# Side-chain replacements in a minibinder against a GntR family regulator

The target was a GntR family transcriptional regulator from Anaerococcus.

Target sequence: MEDRSVNNEIRNFVAKNIINNFLKNGDKFYDKEFLINKFRVNPSYVDKTYQRLLDEDLIEAKSDYYYMKIDENKRNALIVEFANGYLNEFLKNMNSIGITNEGVYDFVSLRMNANG

Starting binder sequence: GAADRAAFDALSPDARGFILVMMGMILLLRRLARYQSAKKIIGFVQAPKKLARKEYDELVAERPEEAPNLRRLYDKNTRHLTAIENAGKRRLQ

In silico complex, binder last:
Amino acid sequence: MEDRSVNNEIRNFVAKNIINNFLKNGDKFYDKEFLINKFRVNPSYVDKTYQRLLDEDLIEAKSDYYYMKIDENKRNALIVEFANGYLNEFLKNMNSIGITNEGVYDFVSLRMNANG
Amino acid sequence: GAADRAAFDALSPDARGFILVMMGMILLLRRLARYQSAKKIIGFVQAPKKLARKEYDELVAERPEEAPNLRRLYDKNTRHLTAIENAGKRRLQ
């Protein structure tokens, strides 16, 4: 539904900026007004996004602002999350044109088992 | 082999997708290992291992009857990930 799609949009933007090193550990995180204007969402959605990022330990509250809380492990986890997502999308797209998971399995398993 | 294929064919679509994504990730990591430092690969491989374990646990919880077939393929793929890690450690010696 629209809430689920909108919930992921801001988080995906933030995650990609972490992955590409645009947002680094200790950087001041985007304020609420910026996110509202950029994504054209109500303030309560931004509050939910802040809470999600806090729960994932990607930002931390200091004084009046949120700051990025990033290390190599968190960055690697985000890269893998996106890579897994793209692999799932690849499979869905192959299935939509009639290339079955069974066919993909045969091809990939041959490559994996050859010489370890 | 034939037993691995039979285990795969018996899985639900979600579990089949999970196994294929693990396999795709393994091939990507093998490719990346050709170009990245051993230290980088050793650290990086921990993330796909953790993610795969979480997803494996969720799939077994949802469909416990699939556990034998899913466990077989998951364990095999995990051994492939560990082999990438071990090759990296050997390069550092």
């Amino acid at each position: 539904m629209e809430d689920r799609s909108v919930n992921n949009e801001i988080r995906n933007f933030v995650a990609k900026n972490i992955i590409n090193n645009f947002l680094k550990n200790g950087d001041k995180f985007y304020d609420k007004e910026f996110l509202i204007n950029k994504f054209r969402v109500n303030p309560s959605y931004v509050d939910k996004t802040y809470q999600r990022l806090l729960d994932e330990d990607l930002i931390e509250a200091k004084s009046d602002y949120y700051y990025m809380k990033i290390d190599e492990n968190k960055r690697n986890a985000l890269i893998v999350e996106f890579a897994n997502g793209y692999l799932n999308e690849f499979l869905k797209n192959m299935n939509s044109i009639g290339i079955t998971n069974e066919g993909v399995y045969d091809f990939v398993s041959l490559r994996m088992n050859a010489n370890g | 082999g034939a037993a691995d294929r039979a285990a795969f064919d018996a899985l639900s679509p979600d579990a089949r997708g999970f196994i294929l994504v693990m396999m795709g990730m393994i091939l990507l990591l093998r490719r990346l290992a050709r170009y990245q430092s051993a230290k980088k690969i050793i650290g990086f491989v921990q993330a796909p291992k953790k993610l795969a374990r979480k997803e494996y646990d969720e799939l077994v919880a949802e469909r416990p009857e699939e556990a034998p077939n899913l466990r077989r393929l998951y364990d095999k793929n995990t051994r492939h990930l560990t082999a990438i890690e071990n090759a990296g450690k050997r390069r550092l010696q």

All structures and effects on binding described here were predicted by computation, not measured in a laboratory.

## V21R

The V21R variant, altered in the binder's second helix, scored above the starting design and became the incumbent. Valine had rested against target Asn84, Leu87 and Asn88. Arginine kept the Leu87 and Asn88 contacts and hydrogen-bonded to Asn84, suggesting that a long aliphatic stem with a polar tip suited this mixed surface.

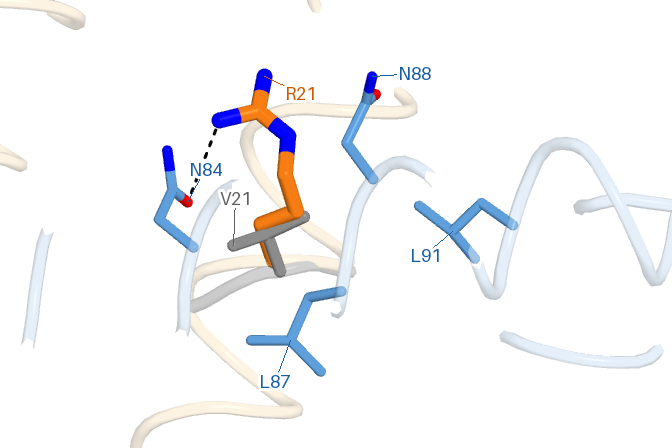
V21R beside target Asn84, Leu87, Asn88 and Leu91, with the old side chain gray, the new one orange and target residues blue. The close-ups each come from a single predicted structure, whose polar contacts are dashed; the text counts only contacts that most of the models share.

## R21Q

R21Q scored far below the incumbent. Glutamine lost the hydrogen bond and only grazed target Asn84, Leu87 and Asn88, while binder Met25 and Leu51 also lost contacts. Polarity without arginine's reach or charge was apparently insufficient, and Arg21 stayed.

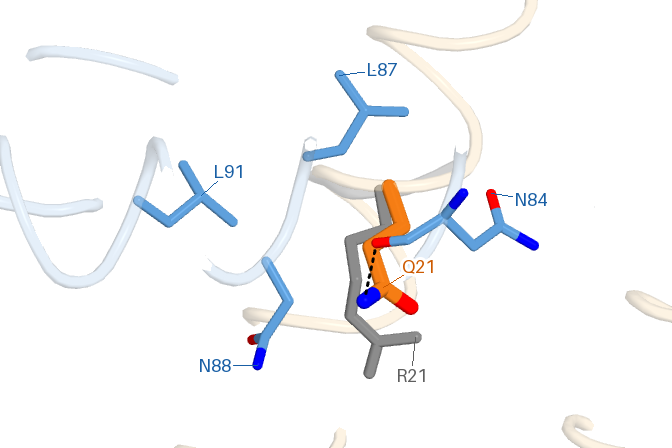
R21Q beside target Asn84, Leu87, Asn88 and Leu91.

## L51N

In the third helix, L51N was predicted to be deleterious. Leucine had touched target Val80 and Asn84; asparagine kept the former contact and hydrogen-bonded to Asn84. However, binder Arg21 lost its own bond to that residue, and Met25 lost contacts. The new bond may have displaced a more useful one.

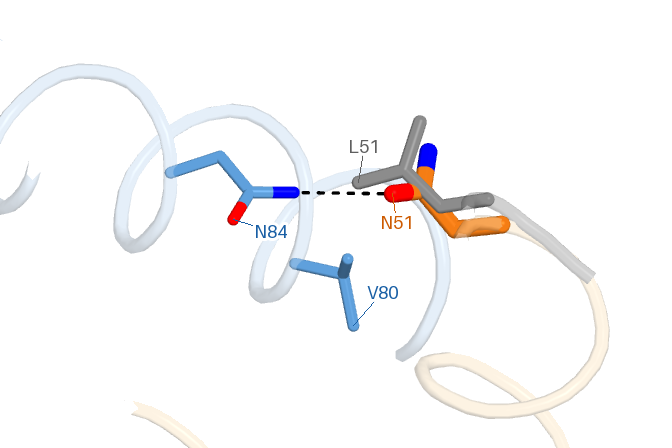
L51N with target Val80 and Asn84.

## L27Y+F44Q

The double replacement L27Y+F44Q scored far below the incumbent. Binder Leu27, in the second helix, had contacted target Val108, Arg111 and Met112, and Phe44, in the third, had covered target Asn76, Ile79 and Val80. The variant could not be placed reliably on the target. Crowding by tyrosine and lost hydrophobic contact at glutamine were both plausible causes, but could not be separated.

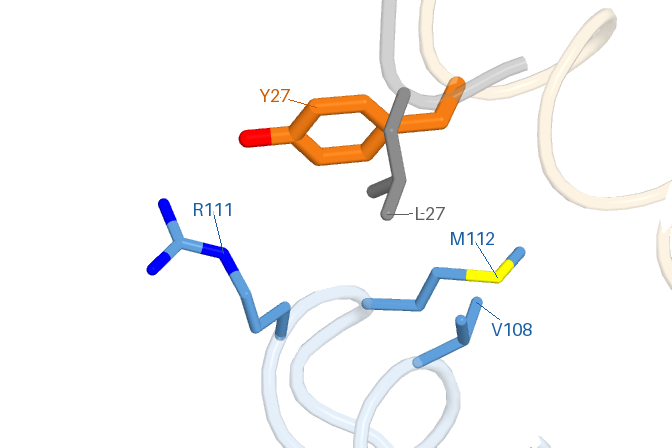
L27Y near target Val108, Arg111 and Met112.

## R5I

R5I, in the first helix, was predicted to be deleterious. Arginine had lain against target Glu102 and Tyr105 and formed a salt bridge with Asp106. The shorter, uncharged isoleucine merely brushed Tyr105, leaving it a seemingly poor match for this acidic patch.

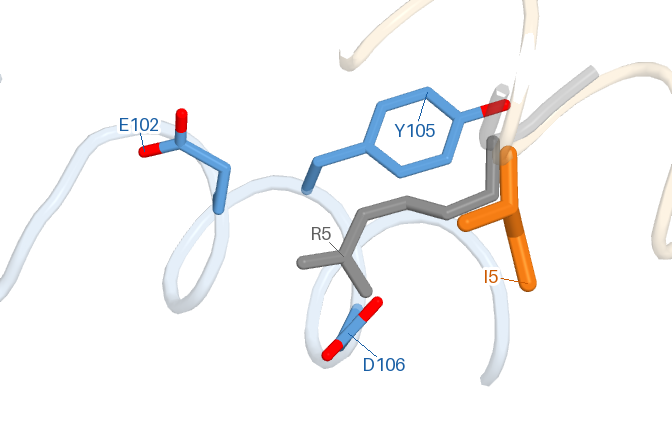
R5I with target Glu102, Tyr105 and Asp106.

## R5F

The R5F variant also scored below the incumbent. Phenylalanine preserved the contacts with target Glu102 and Tyr105 but could not pair with Asp106. Both hydrophobic replacements thus pointed to the salt bridge as arginine's likely advantage.

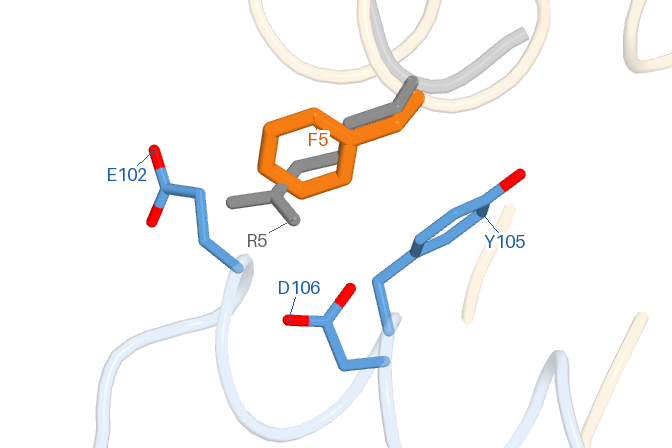
R5F with target Glu102, Tyr105 and Asp106.

## D9V+F44L

D9V+F44L was predicted to be beneficial and became the incumbent. In the first helix, Asp9 had held a negative charge near target Glu102, whereas valine made an uncharged contact. Leu44 retained target Asn76 and Ile79 but gave up Val80. Binder Lys40 gained a hydrogen bond to Asn76, although binder Arg16 lost its salt bridge with Glu102. Relief of repulsion was a reasonable explanation, but neither replacement was tested alone.

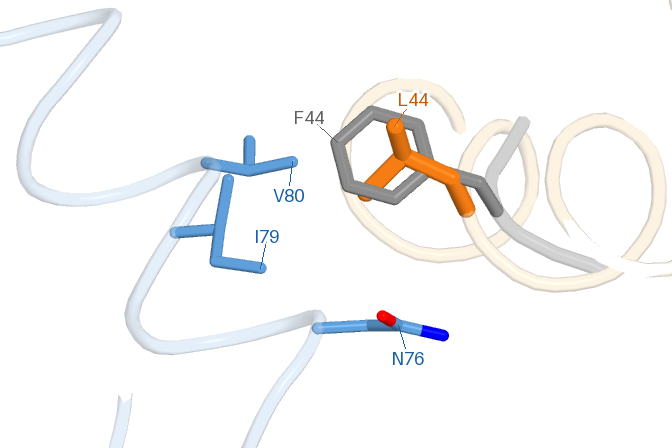
F44L against target Asn76, Ile79 and Val80.

## L51M

L51M was predicted to be neutral and was not retained. Leucine now contacted only target Asn84, while the flexible methionine also reached Val80 and Glu81. A broader footprint here brought no evident advantage.

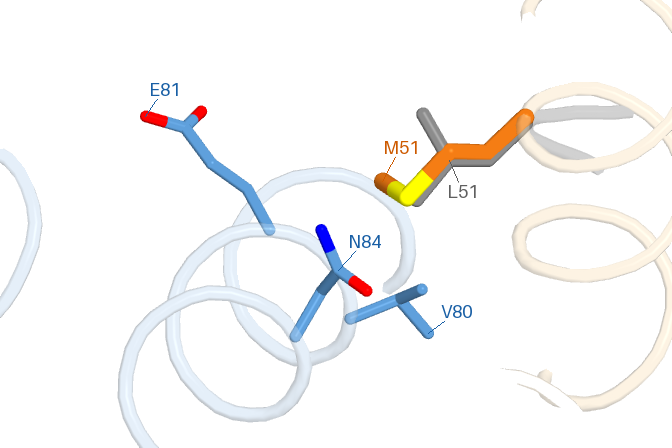
L51M with target Val80, Glu81 and Asn84.

## R5W+L20F

With R5W+L20F, the binder scored far below the incumbent, and no dependable bound arrangement emerged. Tryptophan could not reproduce the salt bridge from Arg5 to target Asp106. Leu20, in the second helix, had nestled among target Leu91, Asn101, Val104 and Tyr105, where phenylalanine may have been too bulky. The share of each replacement remained unknown.

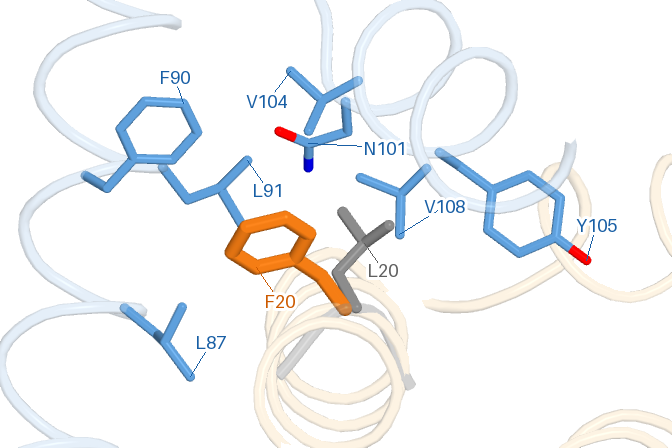
L20F among target residues including Leu91, Asn101, Val104 and Tyr105.

## L44R

L44R was predicted to be strongly deleterious. Arginine hydrogen-bonded to target Asn76 but abandoned Ile79, and binder Lys40 lost its own bond to Asn76. Since phenylalanine and leucine had both reached Ile79, position 44 appeared to need a hydrophobic side chain, consistent with the earlier variant containing glutamine.

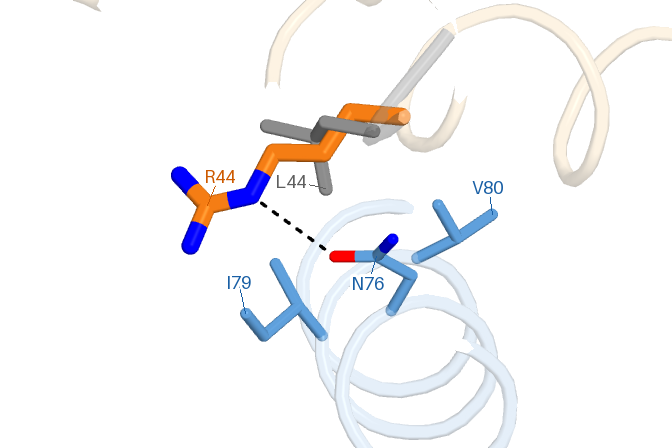
L44R near target Asn76, Ile79 and Val80.

## P48Y

The third-helix replacement P48Y scored above the incumbent and was carried forward. Tyrosine, like proline, lay against target Val80. Nearby, binder Ala47 regained contact with target Asn76 and binder Leu51 with Val80, while Lys40 no longer sat close to the like charge of target Arg75. Because proline lacks the amide hydrogen used in helical hydrogen bonding, its removal may have let the helix settle more closely.

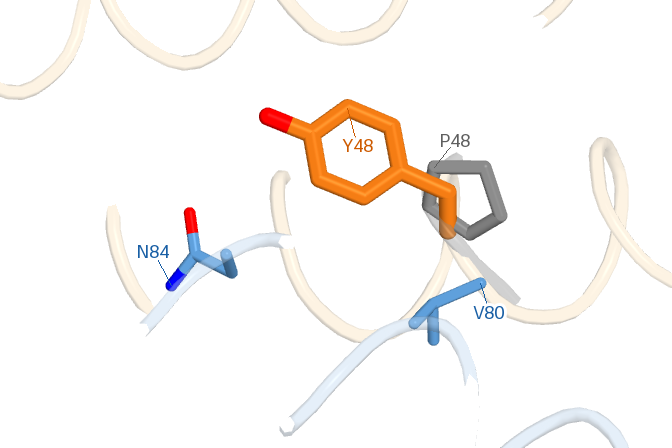
P48Y beside target Val80 and Asn84.

## R16N+M23R

R16N+M23R, both in the second helix, was predicted to be deleterious. Asn16 made firmer contact with target Asn101 than arginine had. Arg23 kept methionine's contacts with target Tyr105, Val108 and Met112 and hydrogen-bonded to Ser109. The contacts alone did not explain the decline, although placing a charge against largely nonpolar neighbors may have been costly.

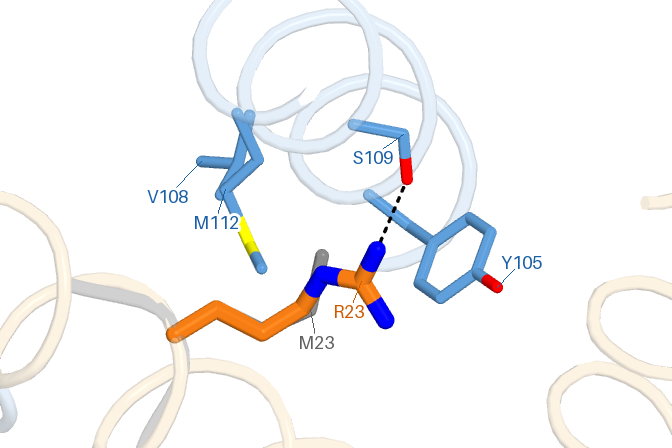
M23R with target Tyr105, Val108, Ser109 and Met112.

## L51R

L51R scored about level with the incumbent, so leucine stayed. Arginine exchanged contacts with target Val80 and Asn84 for one with Glu81. Position 51 seemed to accept side chains with a substantial nonpolar portion more readily than the short, polar asparagine.

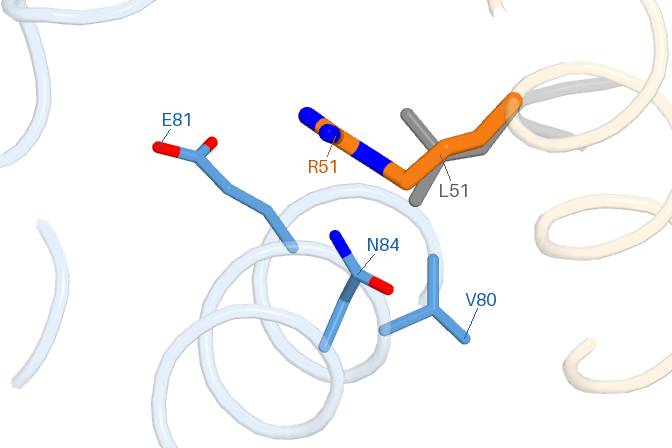
L51R with target Val80, Glu81 and Asn84.

## F8D

In the first helix, F8D scored below the incumbent. Phenylalanine had spanned target Asn101 and Tyr105, whereas aspartate reached only Tyr105. Losing the ring and bringing a negative charge toward an acidic region probably both contributed.

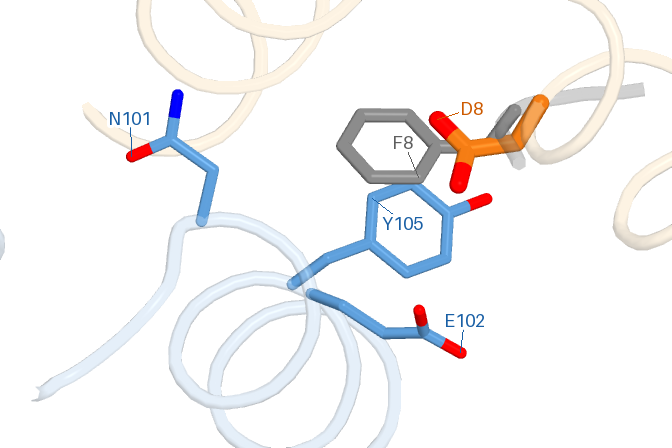
F8D near target Asn101, Glu102 and Tyr105.

## R16T+K40M

R16T+K40M was predicted to be neutral, leaving the incumbent in place. Threonine hydrogen-bonded to target Asn101, which arginine had only skimmed. In the third helix, Met40 found no stable partner, forfeiting lysine's salt bridge with target Glu72 and hydrogen bond to Asn76. Either the effects offset each other or neither mattered much.

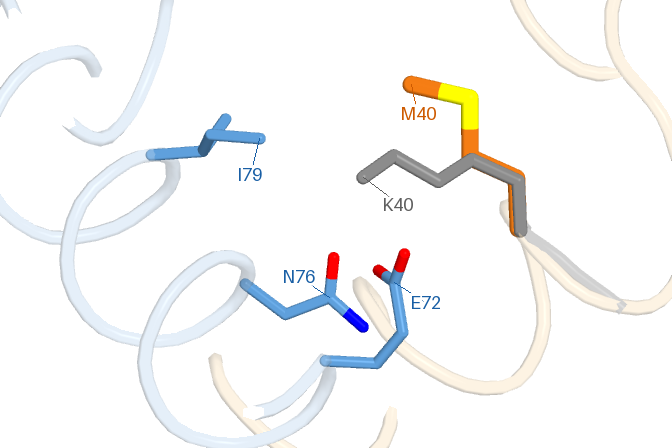
K40M near target Glu72, Asn76 and Ile79.

## I26L+N77R

The I26L+N77R variant scored about the same as the incumbent and was set aside. In the second helix, leucine preserved isoleucine's hydrophobic contact with target Met112. Position 77, in the fourth, traded a glancing contact with Met112 for one with target Tyr105 and so remained peripheral.

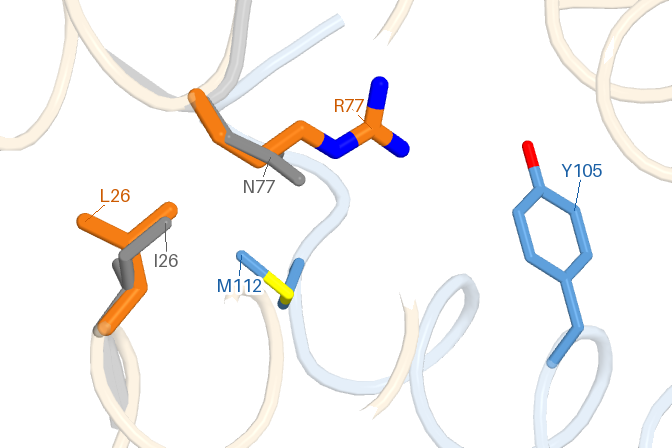
I26L+N77R with target Tyr105 and Met112.

## L20V

L20V was predicted to be neutral and was not adopted. Valine lost target Asn101 but still met Leu91, Val104 and Tyr105, and binder Leu27 gained contact with target Val108. A smaller aliphatic side chain apparently sufficed.

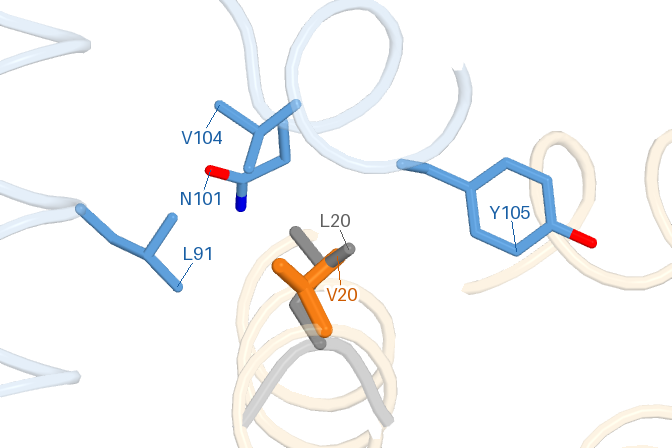
L20V among target Leu91, Asn101, Val104 and Tyr105.

## L28E

L28E, in the second helix, scored on a par with the incumbent, which was kept. Leucine had scarcely reached target Ala83, and glutamate made no lasting contact. The charge was probably tolerated because it lay at the margin of the interface.

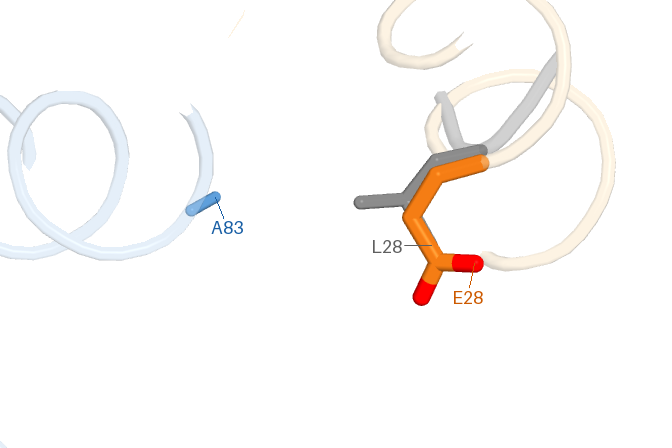
L28E near target Ala83.

## D9V+V21R+F44L+P48Y

The best design overall combined D9V+V21R+F44L+P48Y. It scored far above the starting design, and its interface was predicted with confidence.

Final binder sequence: GAADRAAFVALSPDARGFILRMMGMILLLRRLARYQSAKKIIGLVQAYKKLARKEYDELVAERPEEAPNLRRLYDKNTRHLTAIENAGKRRLQ

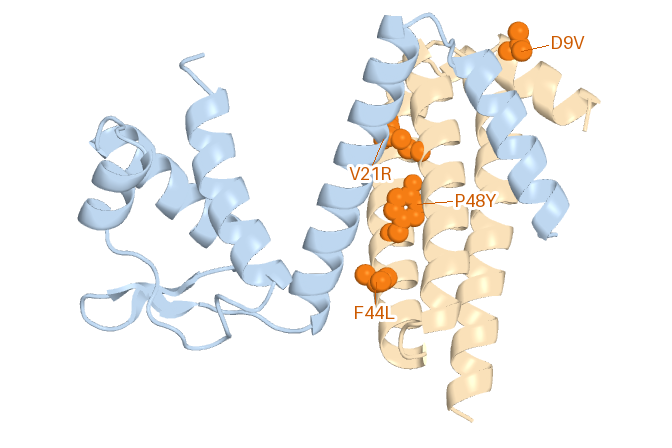
The final complex, with the target pale blue, the binder pale orange and the side chains of D9V+V21R+F44L+P48Y as orange spheres.

## What the predictions favored

Around target Glu102, Tyr105 and Asp106, the predictions favored a salt-bridging arginine at binder position 5, phenylalanine at 8 and, possibly, an uncharged residue at 9. The binder's second helix did best with Arg21 bonded to target Asn84, amid hydrophobic side chains: leucine or valine at 20, Met25 against target Leu87, and Met23, Ile26 and Leu27 around target Met112. In the third helix, the preference was for a hydrophobic residue at 44 against target Ile79, and for tyrosine over proline at 48 against target Val80.

Binder positions 28 and 51 allowed some variety, as did 16, 26, 40 and 77 in paired replacements. The predictions argued against hydrophobic replacements at 5, aspartate at 8, glutamine at 21, arginine at 44 and asparagine at 51. Aromatics at 20 or 27 and a charge at 23 were suspect, though tested only in pairs. New hydrogen bonds were not favored where they came at the expense of a neighbor's existing bond.